# Recognizing a strand and its neighboring helices on a Streptomyces luciferase-like protein

A methionine, flexible and sulfur-bearing, sits in a helix just beyond a short strand in a luciferase-like domain-containing protein from Streptomyces. This region is the target site for a 94-residue minibinder.

Target sequence: MPGSTTGALAPVTAEELDERVATYRRLAEGRKEPAELNVLIQMVAVTEDREGAVRPMLPHVPHLSLEQALELPILLTGTLDEIVDQVRRQRERYGFSYLTVLEPYMEAFAPVIAALRGE

Starting binder: KPLKVEIRVGVSDKDGGGQVSLEVYEGDDEIELKKPVGTAPAKAGASYSDLQKRFIEAALKSKTALEAARKVAKILREEFPDVPGFGIFISIYW

Predicted starting complex, target first:
Amino acid sequence: MPGSTTGALAPVTAEELDERVATYRRLAEGRKEPAELNVLIQMVAVTEDREGAVRPMLPHVPHLSLEQALELPILLTGTLDEIVDQVRRQRERYGFSYLTVLEPYMEAFAPVIAALRGE
Amino acid sequence: KPLKVEIRVGVSDKDGGGQVSLEVYEGDDEIELKKPVGTAPAKAGASYSDLQKRFIEAALKSKTALEAARKVAKILREEFPDVPGFGIFISIYW
């Protein structure tokens, strides 16, 4: 079900995801139908205080700095505009075909859906 | 390019689990229901089949995929009140 790569390892940084996408694309060259790429979002927090939203997860990722954690592609934090911008930028950067959110975050994600739809 | 929103649902039991799926697509003003793919494992019995039927009925009464997901979440909380969260996935496609 999820297309995420987080099941066996610590969360992938933005730069590590660049590398995985590049590798995936090289291996997929010449396929008749392109494979769909998905990211499973681990948190959605609409907030003016991104650090406050991310800080509680830091004990679970002791190898990452706060700055690295704030930039994790699997976290959508910030104002609504910042989150929408992040979704658009990550689609351009990584080429995601779709993005998946779990039920605990679906209400926080609702205005993001509306904004992406053009409302 | 239209934004497609899809709901996928996962429910496990203690004896091996099963997945009850519901696929809905969101048009301009209405839900378009795709027939569910797959069925609950035979061991899951009628309760999973009943859940799928209830999910379909909830989706047909909904105007958006998010509304359908809310109703599905409510059904799951009623049927499994001791489970802290559910495998409900909302996907957006470009």

All structures and outcomes here come from evaluating computer-built interfaces, and none is measured. Replacements are always in the binder, and each mutant is compared with the reference, the best design so far. The first reference is the starting binder, which has no reliably predicted binding position.

## 1. Positions 70 and 86

Changing Arg70 to Gly and Phe86 to Tyr is disfavored by the calculation. The second helix loses a charged side chain and a loop gains a hydroxyl group. Neither design docks convincingly, so contacts cannot explain the difference, and the reference stays.

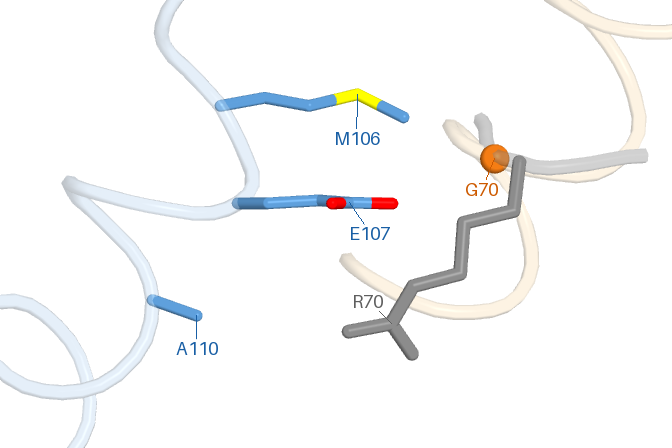
Arg70 to Gly with target Met106, Glu107 and Ala110, colored gray for the old side chain, orange for the new and blue for the target. Throughout, dashed lines are the polar contacts of just the one model drawn; the discussion ignores those that don't recur across predictions.

## 2. Positions 66 and 90

With Leu66 to Val and Ile90 to Leu, the modelled interface improves greatly. A defined complex now appears. Val66, in the second helix, rests against target Met106, Glu107 and Ala110. Leu90, in the fourth strand, also meets Met106, and its backbone hydrogen-bonds to that of target Val101.

Both replacements keep hydrophobic character, suggesting that shape makes the difference, though their contributions cannot be separated. This mutant becomes the reference.

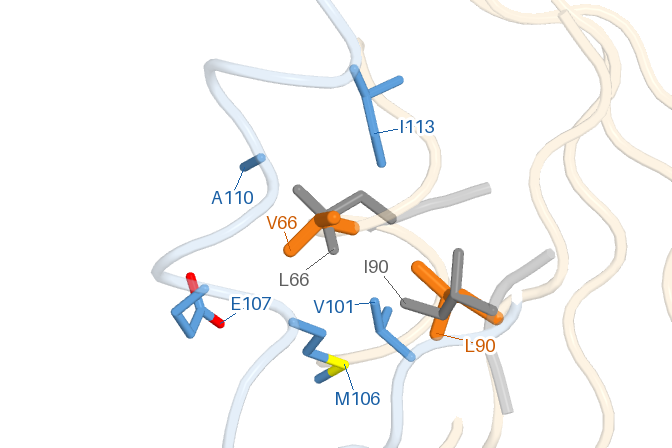
Ile90 to Leu and Leu66 to Val with target Val101, Met106, Glu107, Ala110 and Ile113.

## 3. Positions 26 and 92

Glu26 to Lys with Ile92 to Tyr brings a large predicted loss. In the reference, Glu26 of the second strand forms a salt bridge with target Arg117. Ile92 of the fourth strand pairs its backbone with target Leu99 and nestles among Leu99, Phe109 and Ile113.

The mutant has no dependable placement and is dropped. Lysine may repel the arginine, and tyrosine may crowd the hydrophobic patch.

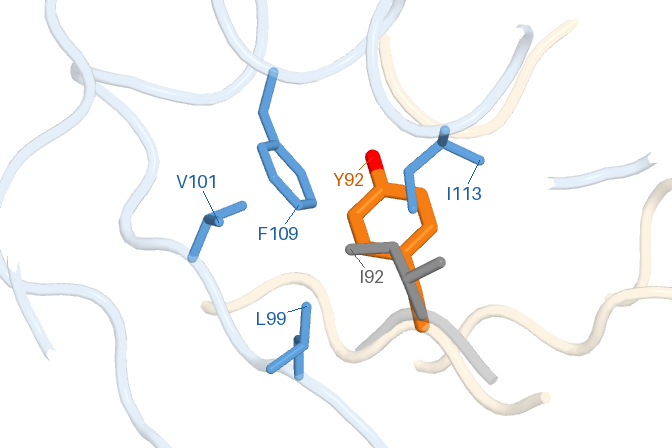
Ile92 to Tyr with target Leu99, Val101, Phe109 and Ile113.

## 4. Positions 69 and 77

Computed binding goes down sharply with Ala69 to Lys and Arg77 to Lys, both in the second helix. Ala69 lies against target Met106 in the reference, and Arg77 forms a salt bridge with target Glu103.

The discarded mutant has no settled complex. Lysine may be too large at 69, while at 77 it keeps the charge but lacks arginine's broad hydrogen-bonding group.

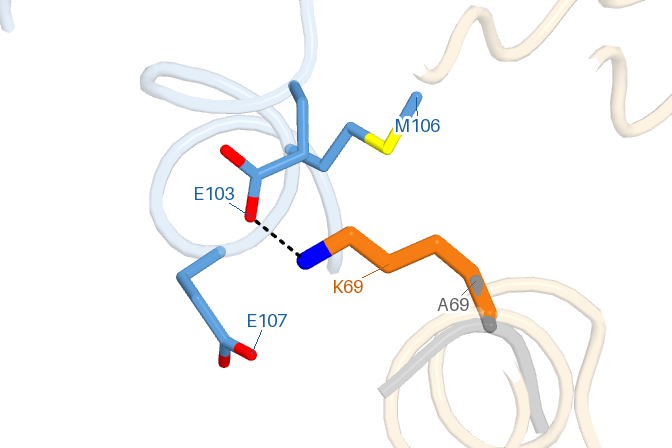
Ala69 to Lys with target Glu103, Met106 and Glu107.

## 5. Positions 8 and 92

The modelled interface deteriorates with Arg8 to Asn and Ile92 to Ala. Neither residue at 8, in the first strand, makes lasting target contact. Ala92 keeps the backbone bond and touches target Phe109, but loses the packing against Leu99 and Ile113.

Binder Leu3 and Val5 gain contacts with target Leu116 and Ile113, respectively, apparently without making up the loss. The reference stands.

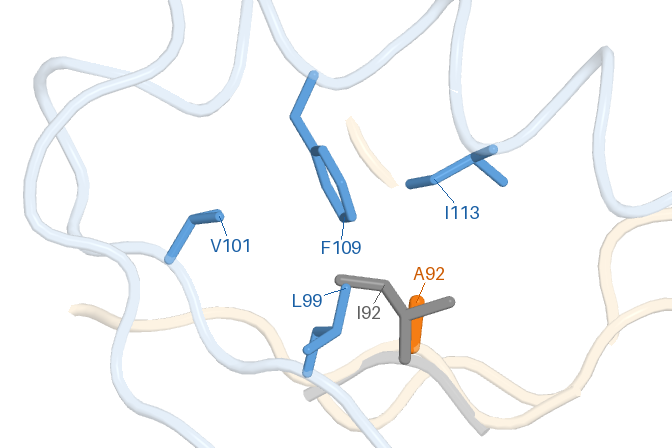
Ile92 to Ala with target Leu99, Val101, Phe109 and Ile113.

## 6. Positions 69 and 93

Ala69 to Gly with Tyr93 to Arg is predicted to be advantageous. Gly69 only grazes target Met106, while binder Ile88 now packs against it. On the fourth strand, Tyr93 simply leans on target Tyr98. Arg93 keeps that contact, adds a hydrogen bond to it and forms a salt bridge with target Glu36, a plausible source of the gain.

Binder Val5 and Ala73 also reach target Ile113 and Glu103, respectively, although binder residues 26 to 28 give up several interactions with Arg117. Both replacements are carried forward.

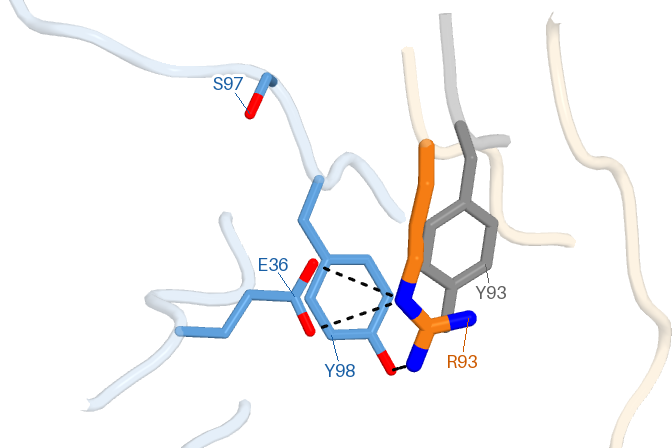
Tyr93 to Arg with target Glu36, Ser97 and Tyr98.

## 7. Positions 6, 77, 90 and 92

Together, Glu6 to Asp, Arg77 to His, Leu90 to Arg and Ile92 to Lys are predicted to be severely damaging. Glu6 hardly reaches target Tyr98 in the reference, but Arg77 pairs with Glu103, and Leu90 and Ile92 cover the hydrophobic patch around Ile113.

The mutant cannot be placed with confidence and is set aside. Burying charges in that patch is a likely cost, and a mostly neutral histidine would weaken the salt bridge.

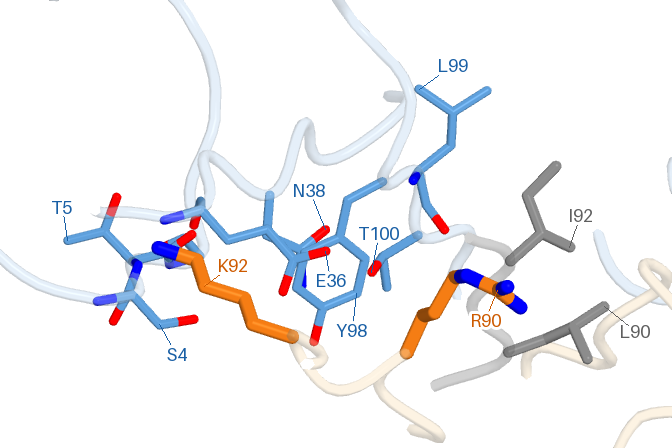
Leu90 to Arg and Ile92 to Lys, overlaid on the reference's pose, with target residues including Glu36, Tyr98, Leu99 and Thr100.

## 8. Positions 6, 26, 28 and 70

Computed binding goes up with Glu6 to Trp, Glu26 to Asp, Asp28 to Pro and Arg70 to Met. Trp6, in the first strand, lays its broad ring against target Tyr98. Asp26 keeps the salt bridge to target Arg117 and adds packing. Met70 trades a salt bridge with target Glu107 for packing against it. Loop position 28 has no steady partner before or after.

Binder Val5 gains contact with Arg117, and Leu90 with Phe109. Some contacts lapse, including Arg93's hydrogen bond to Tyr98. Closer packing may explain the result, but no replacement is isolated. All four enter the reference.

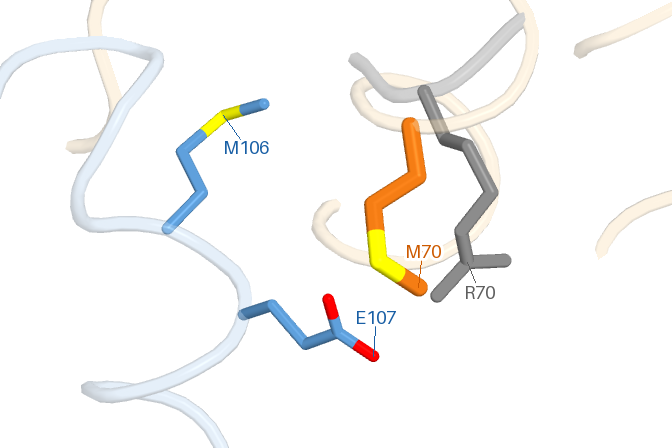
Arg70 to Met with target Met106 and Glu107.

## 9. Positions 88 and 90

A large predicted loss follows Ile88 to Leu and Leu90 to Pro. In the reference, these fourth-strand residues pair their backbones with target Glu103 and Val101, respectively, and both touch Met106.

Proline has no amide hydrogen to donate and distorts strands, which could explain why no defined complex remains. The effect of Leu88 alone is unknown, and neither replacement is kept.

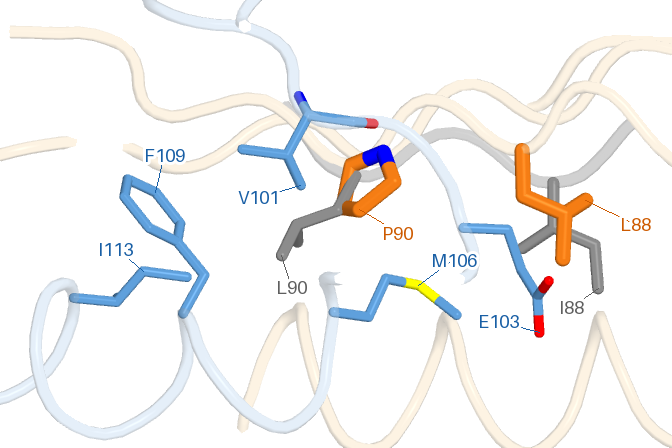
Leu90 to Pro and Ile88 to Leu with target Val101, Glu103, Met106, Phe109 and Ile113.

## 10. Positions 26 and 92

Asp26 to Glu with Ile92 to Ala is strongly disfavored by the calculation. Glu26 retains the salt bridge to target Arg117 but not the packing. Ala92 retains its backbone bond but leaves the side chains of target Leu99, Phe109 and Ile113, probably opening a cavity.

Despite new contacts elsewhere, binder Val5 parts from Arg117 and binder Trp94 from target Ser97. The reference is unchanged.

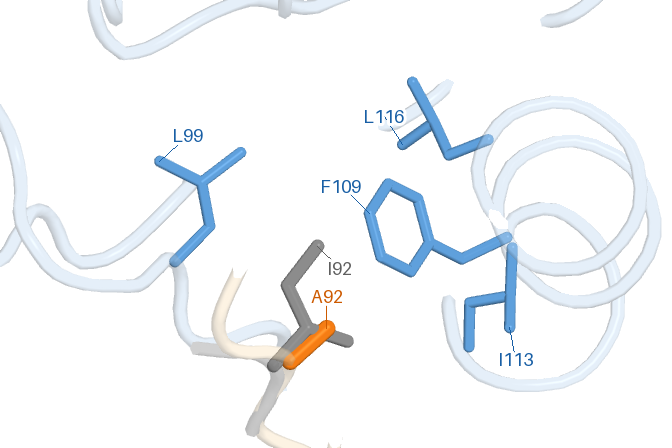
Ile92 to Ala with target Leu99, Phe109, Ile113 and Leu116.

## 11. Positions 5, 89, 90 and 93

With Val5 to Ala, Phe89 to Tyr, Leu90 to Phe and Arg93 to Glu, the modelled interface deteriorates greatly. In the reference, Val5 touches target Ile113 and Arg117, Phe89 covers Thr100 and Leu102, Leu90 fits against Met106, Phe109 and Ile113, and Arg93 pairs with Glu36.

The mutant's placement is uncertain, and it is dropped. Altered packing could be responsible, as could repulsion between binder Glu93 and target Glu36.

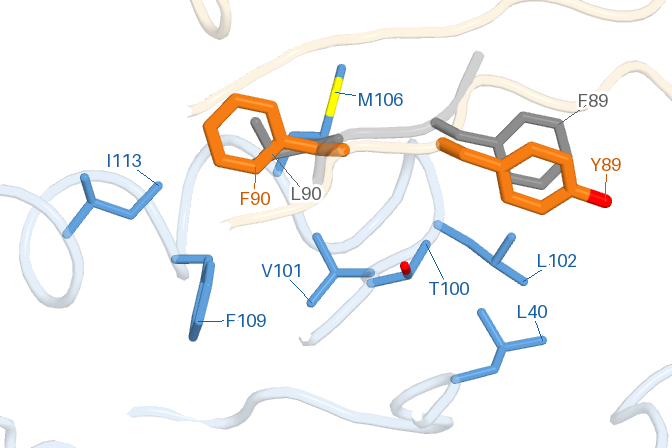
Leu90 to Phe and Phe89 to Tyr with target residues including Thr100, Leu102, Met106, Phe109 and Ile113.

## 12. Positions 70 and 92

Met70 to Arg with Ile92 to Ala sends computed binding far down. Arg70 restores the salt bridge to target Glu107, but Ala92 again keeps only its backbone bond, and binder Leu90 loses target Phe109.

The reference holds. Alanine at 92 has now fared poorly alongside three different replacements, suggesting that backbone pairing needs support from a buried side chain.

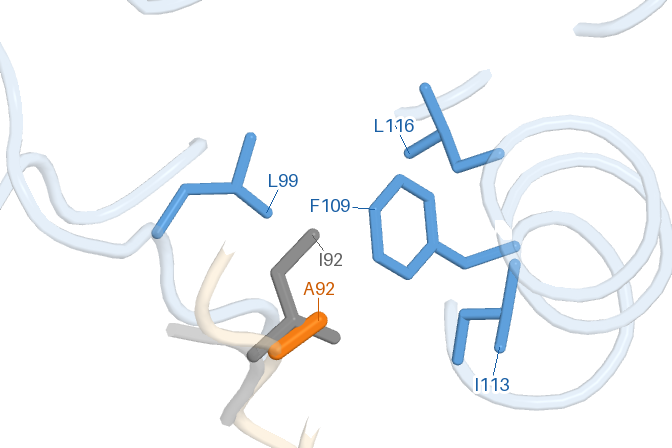
Ile92 to Ala with target Leu99, Phe109, Ile113 and Leu116.

## 13. Positions 26 and 89

Asp26 to Glu and Phe89 to Glu give a predicted loss. Glu89 still touches target Thr100 but no longer Leu102, a poor partner for a carboxylate.

As in mutant 10, Glu26 keeps only its salt bridge, and the binder's Val5 and Trp94 lose target Arg117 and Ser97, respectively. The longer acid may therefore share the blame. Neither replacement is retained.

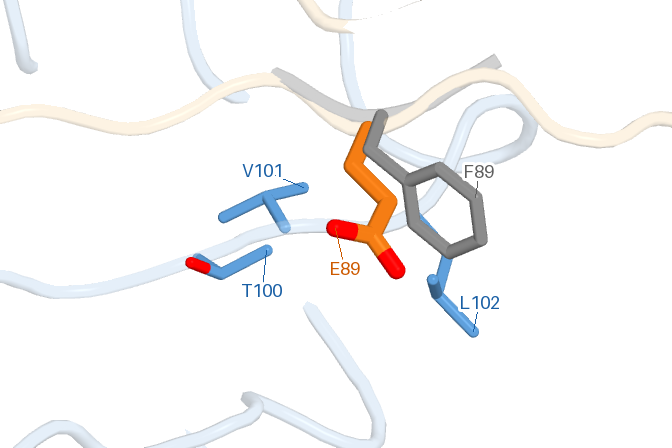
Phe89 to Glu with target Thr100, Val101 and Leu102.

## 14. Positions 3 and 88

The calculation heavily disfavors Leu3 to Trp with Ile88 to Phe. In the reference, Leu3 reaches target Arg117 from a loop, and Ile88 fits against Glu103 and Met106. Either larger ring might obstruct docking, but without a reliable complex the cause is unresolved. The reference remains.

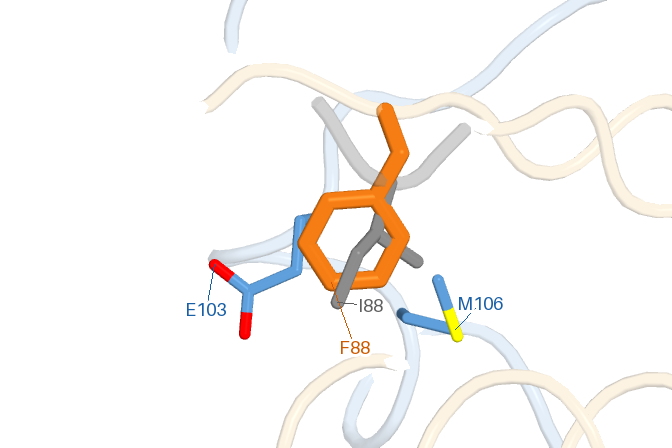
Ile88 to Phe with target Glu103 and Met106.

## 15. Positions 88 and 93

Ile88 to Arg with Arg93 to Gln is predicted to be very damaging. Neutral glutamine cannot keep the salt bridge to target Glu36. Arg88 might in principle attract target Glu103, but it removes a compact hydrophobic partner for Met106. No convincing complex forms, and the mutant is discarded.

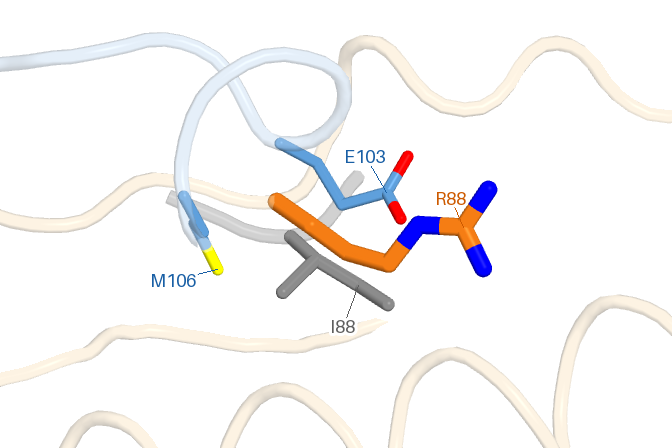
Ile88 to Arg with target Glu103 and Met106.

## 16. Positions 70 and 88

Computed binding falls steeply with Met70 to Leu and Ile88 to Lys. The reference's packing against target Glu107, Glu103 and Met106 gives way to an uncertain placement, so the reference stays.

Leucine, phenylalanine, arginine and lysine at 88 have all accompanied large predicted losses. Isoleucine's branched, strand-favoring shape may matter, although each mutant carries a second replacement.

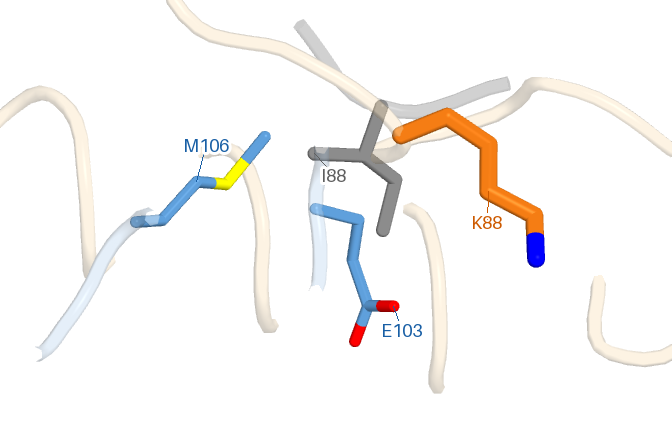
Ile88 to Lys with target Glu103 and Met106.

## What the target asks of a binder

The best design is mutant 8, which includes the replacements of mutants 2 and 6. It is strongly favored over the start, and its interface is predicted with confidence.

Final binder: KPLKVWIRVGVSDKDGGGQVSLEVYDGPDEIELKKPVGTAPAKAGASYSDLQKRFIEAALKSKTAVEAGMKVAKILREEFPDVPGFGIFLSIRW

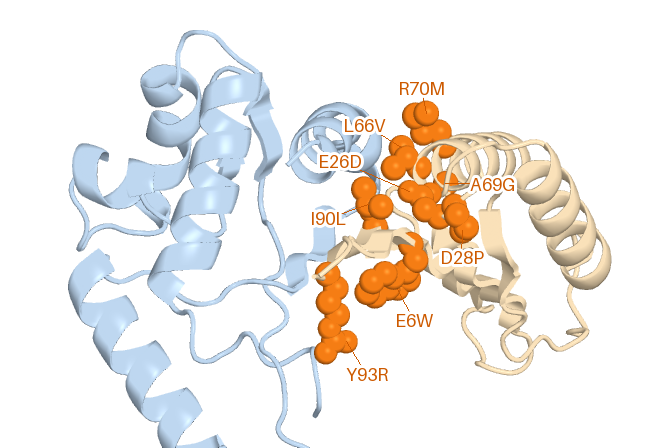
The final complex, with the target pale blue, the binder pale orange and side chains that differ from the start as orange spheres.

The predictions favor a binder strand that pairs with the target's backbone, joining binder positions 88, 90, 92 and 94 to target Glu103, Val101, Leu99 and Ser97. Aliphatic Ile88, Leu90 and Ile92 cover the hydrophobic surface of target Leu99, Met106, Phe109 and Ile113, with small Val5 and Val66 nearby. Aromatic Phe89 and Trp6 suit target Leu102 and Tyr98, respectively.

At the rim, the calculation favors complementary charges: binder Arg77 for target Glu103, Arg93 for Glu36 and Asp26 for Arg117. Target Glu107 does not appear to need a charged partner, since packing by binder Met70 serves.

The predictions argue against charges or aromatic rings at 88, 90 and 92, proline in the pairing strand, alanine at 92, an acid at 89, lysine at 69 and reversed charges at the rim. Because every mutant combines replacements, these preferences remain inferences from the series as a whole.